Biochemist: The site on this bacterial YebG family protein offers a strand with backbone groups to pair with, and hydrophobic side chains close to charged ones. How does a 74-residue minibinder satisfy that mixed chemistry?

The target sequence is: MAVVAMWKCDRDGSMFDDKKDADAHDKMLELAEGFAALLARHSDSINEQEAEQLGLLLSKHKDQIIAACKGKPEVLSHIGTDQPQETSNITPLAATS

The starting binder is: SKKDIYFEFYREGDNIYLILKYKNRTIIFRIILKDKGGYIDIIFESIYKFVAEKINKLDPEELEEEVLEFLKSL

Folding the sequences together gives this model.
């Protein structure tokens, strides 16, 4: 006899096999709703869908936003972009004797 | 009790499904009997009694944890 538990976030229907992942996802969605509401309240030009998309973007990158607030504002330029890894894990050996 | 928590409870083939719903969360416990199909009625009744006893006494997160522990003990 085996028991499998799955957690569903009813907000978007996402399924998880770990409670911590489902809890983190639910908290991410709740924060995204807060950002979306903030944007919608302070902009006349953003429709509901745009506010929701931006809210998700901000929430998914909250750690980068926190870092920006702590004095690294340049990290905001990388949110939501494909970032080439600047450092390759290779290289120094290719240049030697 | 006093909290909007609901459960669905059914069986399908060699599986028992217990679904807990509260707030914006759905938890799905799948109990896979495999070669234990002859015990399905006893197991089904035991799970029902456990949930019915606890659902009005525990917070939803406590219920979830105790249900999981109970199911693993079977």
């Amino acid at each position: 006899m085996a028991v499998v538990a799955m957690w569903k976030c009813d907000r978007d229907g996402s399924m998880f096999d770990d409670k911590k992942d489902a809890d983190a996802h639910d908290k991410m969605l709740e924060l995204a709703e807060g950002f979306a509401a903030l944007l919608a309240r302070h902009s006349d030009s953003i429709n509901e869908q745009e506010a929701e998309q931006l809210g998700l973007l901000l929430s998914k990158h909250k750690d980068q936003i926190i870092a920006a607030c702590k004095g690294k504002p340049e990290v905001l330029s990388h949110i939501g972009t494909d970032q080439p890894q600047e450092t390759s894990n290779i290289t120094p050996l290719a240049a030697t004797s | 009790s006093k909290k909007d928590i609901y459960f669905e409870f059914y069986r399908e083939g060699d599986n028992i499904y217990l679904i807990l719903k509260y707030k914006n969360r759905t938890i799905i416990f799948r109990i896979i009997l495999k070669d234990k199909g002859g015990y399905i009625d006893i197991i089904f009744e035991s799970i029902y009694k456990f949930v019915a006893e606890k659902i009005n006494k525990l917070d939803p997160e406590e219920l979830e944890e105790e249900v999981l522990e109970f199911l693993k003990s079977l």

Structural biologist: Every structure and outcome here is a computed prediction, not a measurement. The binder lays its third strand alongside the target, pairing backbones from target Ala2 to Asp10. Binder Ile27, Phe29 and Ile31 rest against target Trp7, Ala5 and Met1, respectively, and the binder's second helix adds contacts beside them.

Biochemist: What does the mutation R25E do to the binder?

Structural biologist: Predicted affinity decreases sharply. Binder Arg25, on the third strand, forms a salt bridge with target Asp23 and a backbone hydrogen bond to Asp10. With glutamate, no reliable binding arrangement emerges, plausibly because these acidic neighbours repel it.

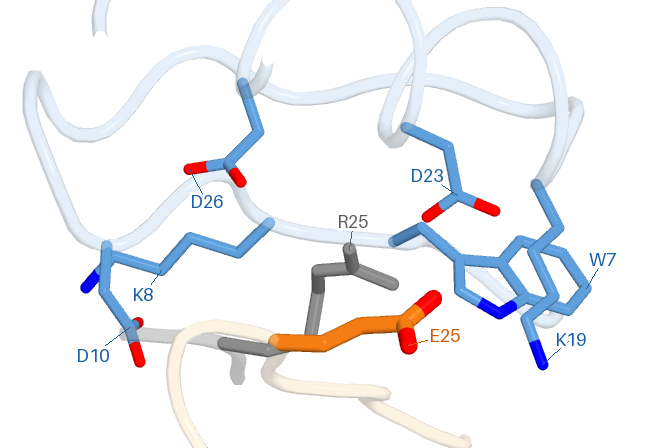
R25E is shown near target Asp10, Asp23 and Asp26, with the old side chain gray, the new one orange and target residues blue. Only one of the repeated predictions is pictured each time, with dashes for its possible hydrogen bonds; some don't hold up in repeat predictions, and the text doesn't count them.

Biochemist: How does N24H fare?

Structural biologist: It ranks higher and becomes the best design so far. This loop position keeps its backbone bond with target Asp10, and histidine adds packing against Arg11. Binder Arg25 also gains a hydrogen bond to the target's Ala22 backbone and a salt bridge with Asp26. These gains seem to outweigh a lost salt bridge between binder Glu64 and target Lys19.

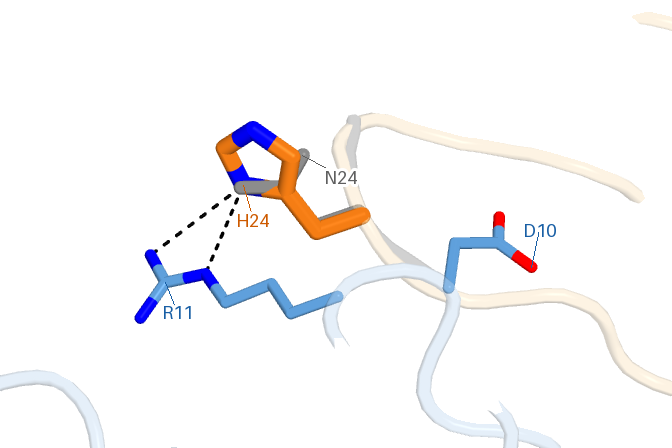
N24H is shown with target Asp10 and Arg11.

Biochemist: With His24 in place, what about T26M?

Structural biologist: That variant is inferior by the score. Methionine preserves the strand pairing and packing with target Lys8, but lacks the hydroxyl that threonine offers target Asp10. That hydrogen bond disappears, along with the one from binder Arg25's backbone to Asp10, which probably explains the decline.

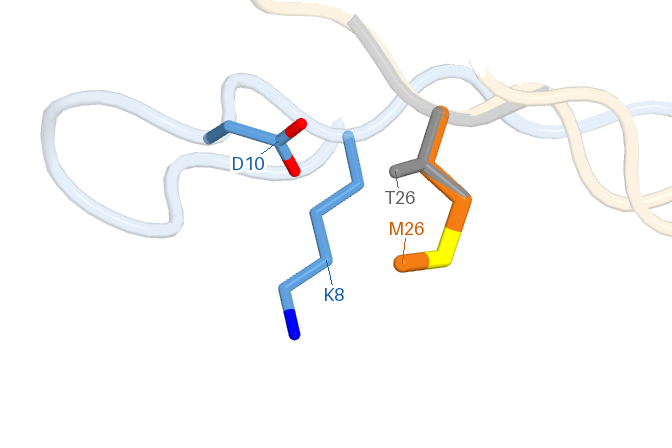
T26M appears beside target Lys8 and Asp10.

Biochemist: And I27W?

Structural biologist: It is expected to hurt badly. Binder Ile27 lies against target Trp7, and with tryptophan there the complex cannot be modelled with confidence. The large ring may not fit between the paired strands and their neighbours.

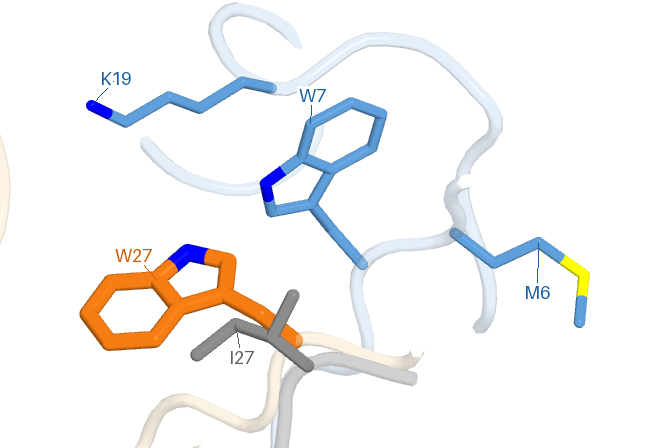
I27W is drawn with target Met6, Trp7 and Lys19.

Biochemist: What happens with I31W?

Structural biologist: Predicted binding is greatly reduced. Tryptophan keeps isoleucine's contact with target Met1 and also reaches Val3, but binder Ile32 loses its backbone bond with target Ala2. The extra bulk may pry open the end of the strand pairing.

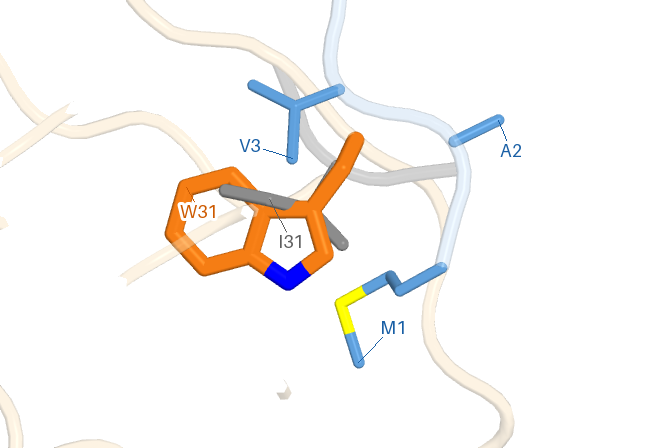
I31W is shown alongside target Met1, Ala2 and Val3.

Biochemist: How does T26G/G38S compare?

Structural biologist: It ranks far lower, with no dependable placement on the target. Glycine removes the binder side chain that meets target Lys8 and Asp10, and generally destabilizes strands. Binder Gly38 sits in a loop without lasting target contact, but serine could disturb the fold there, so neither mutation takes the blame alone.

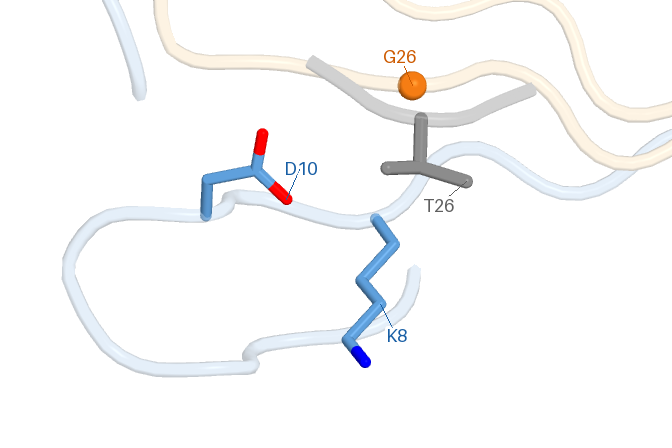
The T26G mutation is shown with target Lys8 and Asp10.

Biochemist: What is the result for R25I?

Structural biologist: Predicted affinity increases, and this mutation is carried forward with His24. Arginine's salt bridges to target Asp23 and Asp26 go, as do its hydrogen bonds, while isoleucine nestles against target Ala22 and Asp26. Compact nonpolar packing apparently serves better than charge pairing here, and a beta-branched side chain also suits a strand.

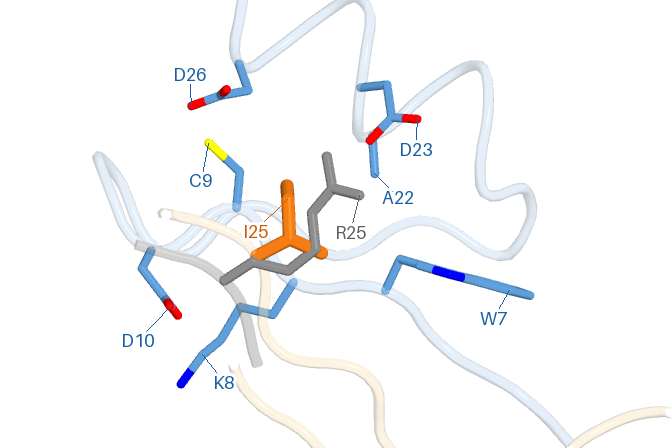
R25I appears among target Trp7, Cys9, Asp10, Ala22, Asp23 and Asp26.

Biochemist: On that background, what does L68I/L71R do?

Structural biologist: It is markedly inferior by the score. Both positions lie on the binder's second helix. Position 68 loses its faint contact with target Val3, while Arg71 packs against Val3 as leucine does. Binder Ile31 and Ile32 even gain contacts with target Val3 and Ala2. Putting a charge against a hydrophobic surface may be costly, though the pair does not isolate that effect.

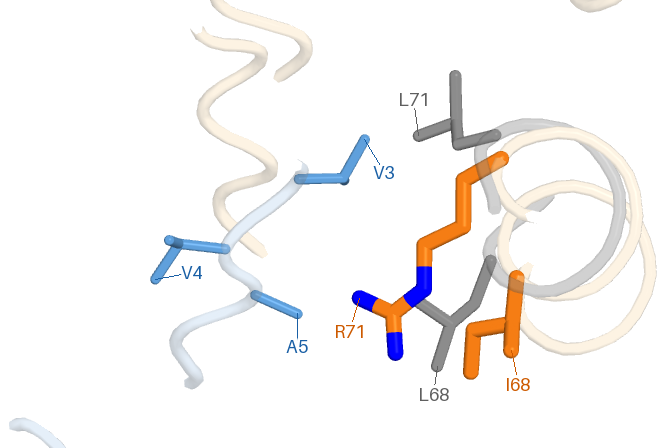
L68I/L71R is drawn with target Val3, Val4 and Ala5.

Biochemist: And F29E?

Structural biologist: Predicted binding is severely reduced. Binder Phe29 covers target Ala5 in the middle of the paired strand, and the glutamate variant finds no convincing bound position. A carboxylate is probably a poor substitute for an aromatic ring in these nonpolar surroundings.

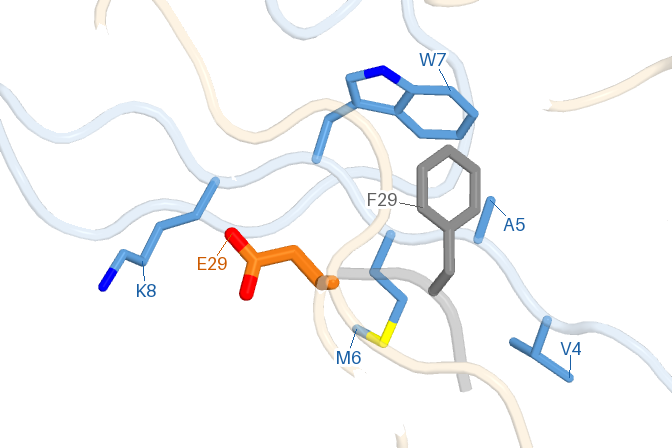
F29E is overlaid on the earlier design's pose, with target Val4 through Lys8.

Biochemist: Where does R30F/I31W rank?

Structural biologist: Much lower. Binder Arg30 pairs its backbone with target Val4, and Ile31 contacts target Met1, but after these mutations the binding geometry is uncertain. Since I31W alone does badly on an earlier background, it is a likely contributor. The effect of phenylalanine remains unresolved.

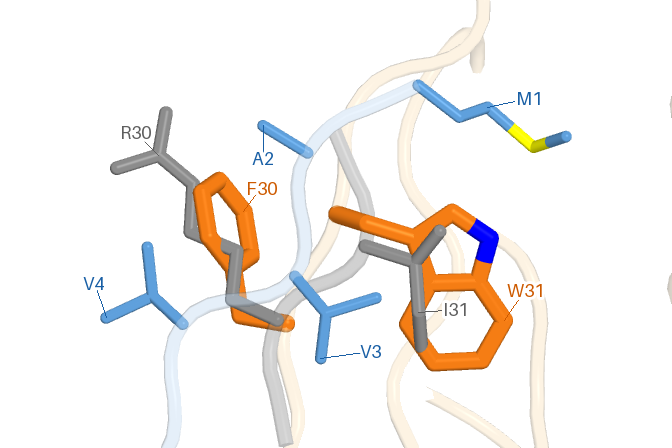
R30F/I31W is shown beside target Met1, Ala2, Val3 and Val4.

Biochemist: What about K21H/T26Y?

Structural biologist: That pair is expected to hurt considerably, and it yields no trustworthy complex. Binder Lys21, on the second strand, only grazes target Asp10, whereas Thr26 hydrogen-bonds to it. Tyrosine's hydroxyl may sit too far out to replace threonine's, but the histidine could also contribute.

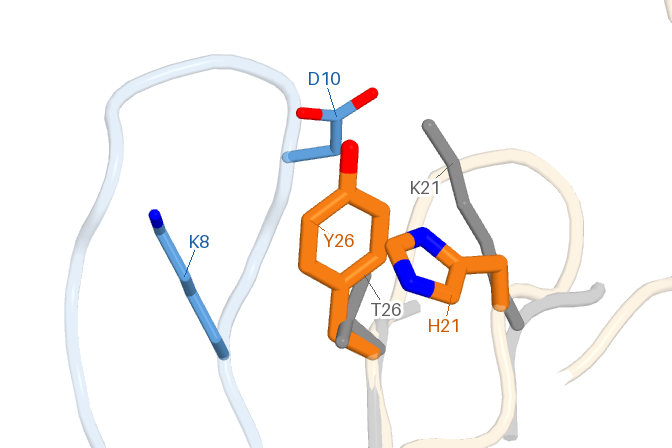
K21H/T26Y appears with target Lys8 and Asp10.

Biochemist: How does I28L/E61Y turn out?

Structural biologist: Predicted affinity decreases. Binder position 28 keeps its backbone bond with target Met6, and position 61, on the second helix, still only brushes target Lys19. Binder Ile31 gains packing against target Val3, but Glu64 loses its hydrogen bond to target Trp7. That loss, or leucine's weaker preference for strands, might be responsible, and the two mutations cannot be separated.

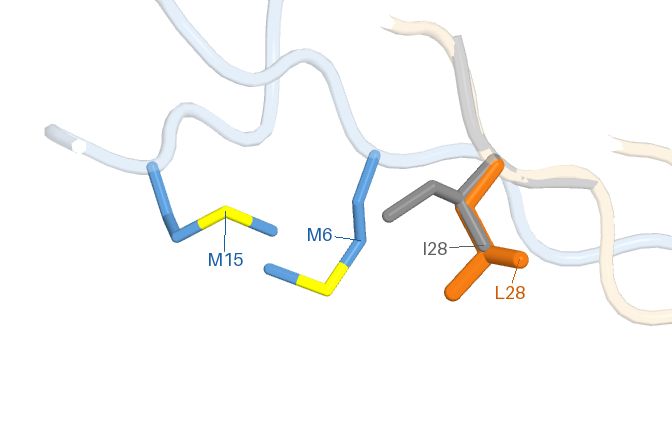
The I28L mutation is drawn with target Met6 and Met15.

Biochemist: What does I25Q give?

Structural biologist: A variant that ranks far lower. Glutamine hydrogen-bonds to target Asp23 and restores the backbone bond to Asp10, while binder Ile32 picks up contact with target Ala2. However, isoleucine's packing against target Ala22 and Asp26 is lost. This suggests that polar bonds, which must compete with water, do not repay the loss of a snug nonpolar fit here.

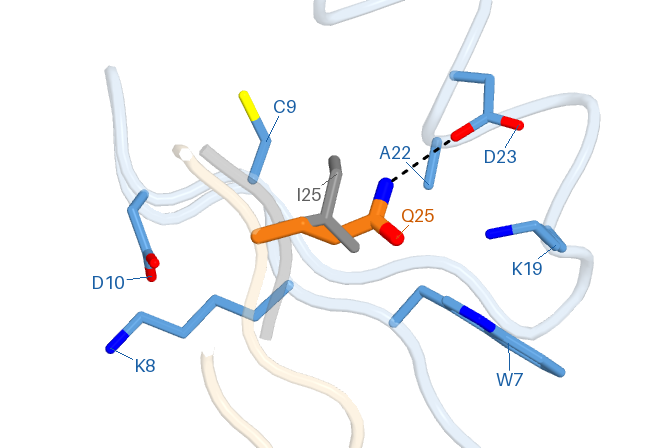
I25Q is shown among target Trp7, Cys9, Asp10, Ala22 and Asp23.

Biochemist: And I28W?

Structural biologist: It is inferior by the score. The backbone bond with target Met6 persists and nothing else shifts, so the contacts do not explain it. A preference for beta branching in this strand would fit both this variant and the one carrying leucine.

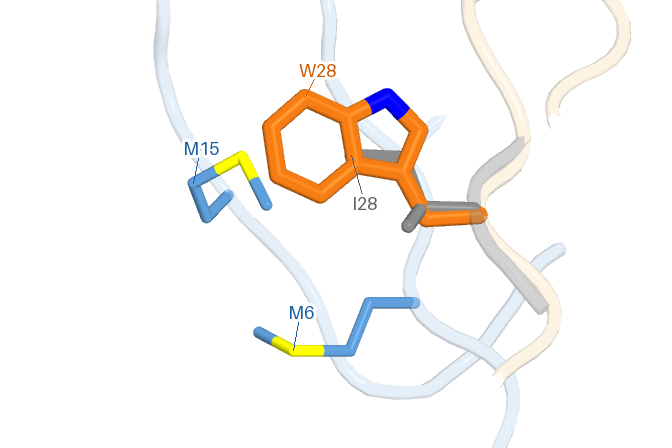
I28W appears beside target Met6 and Met15.

Biochemist: What happens with I27T/R30T?

Structural biologist: Predicted binding is improved, and both mutations join the best design so far. Binder Thr27 still packs against target Trp7 and now hydrogen-bonds to it too. Thr30 keeps the backbone bond with target Val4. The added bond may help, as may threonine's suitability for a strand at position 30, but the credit belongs to the pair.

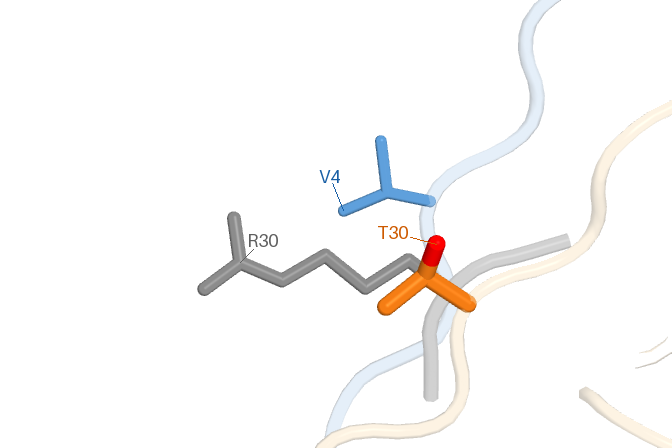
The R30T mutation is shown with target Val4.

Biochemist: How does K34Y/L68F compare with that design?

Structural biologist: Predicted affinity is essentially unchanged, so neither mutation is kept. In a binder loop, Lys34 skims target Met1 and Ala2, whereas tyrosine settles against Met1. On the second helix, phenylalanine turns leucine's marginal contacts with target Val3 and Ala5 into fuller packing. The contacts do not reveal why this brings no net gain.

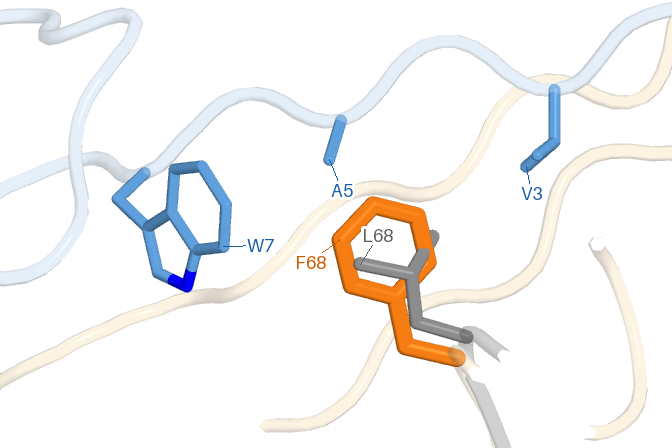
The L68F mutation is drawn with target Val3, Ala5 and Trp7.

Biochemist: Which design is best overall?

Structural biologist: The one carrying N24H/R25I/I27T/R30T. It ranks far higher than the starting binder, and its interface is predicted with confidence.

Its sequence is: SKKDIYFEFYREGDNIYLILKYKHITTIFTIILKDKGGYIDIIFESIYKFVAEKINKLDPEELEEEVLEFLKSL

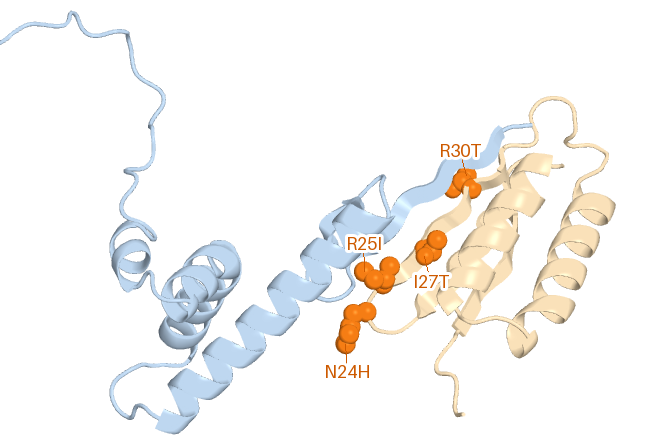
The whole final complex shows the target in pale blue and the binder in pale orange, with side chains that differ from the start as orange spheres.

Biochemist: So what does this target want from a binder?

Structural biologist: The predictions favor unbroken backbone pairing, with binder positions 24, 26, 28, 30 and 32 meeting target Asp10, Lys8, Met6, Val4 and Ala2, respectively. At one end, they favor histidine at 24 against target Arg11, threonine at 26 bonding to target Asp10, and a compact hydrophobe at 25, where isoleucine ends up among target Trp7, Cys9, Ala22 and Asp26.

Further along, they favor beta-branched residues: threonines at 27 and 30, supported only as a pair, and isoleucines at 28 and 31. Binder Phe29 covers target Ala5, while binder Ile31, Leu33 and Leu74 gather around target Met1. From the second helix, Leu71 supplies nonpolar contact with target Val3, and Glu64 engages target Trp7 and Lys19.

The predictions argue against glutamate at 25 or 29, glutamine at 25, replacing Thr26, and tryptophan at 27, 28 or 31. A charge at 71 is also suspect. Added contacts alone do not reliably improve predicted binding, so the favored side chains are those that fit their local surface while leaving the strand pairing intact.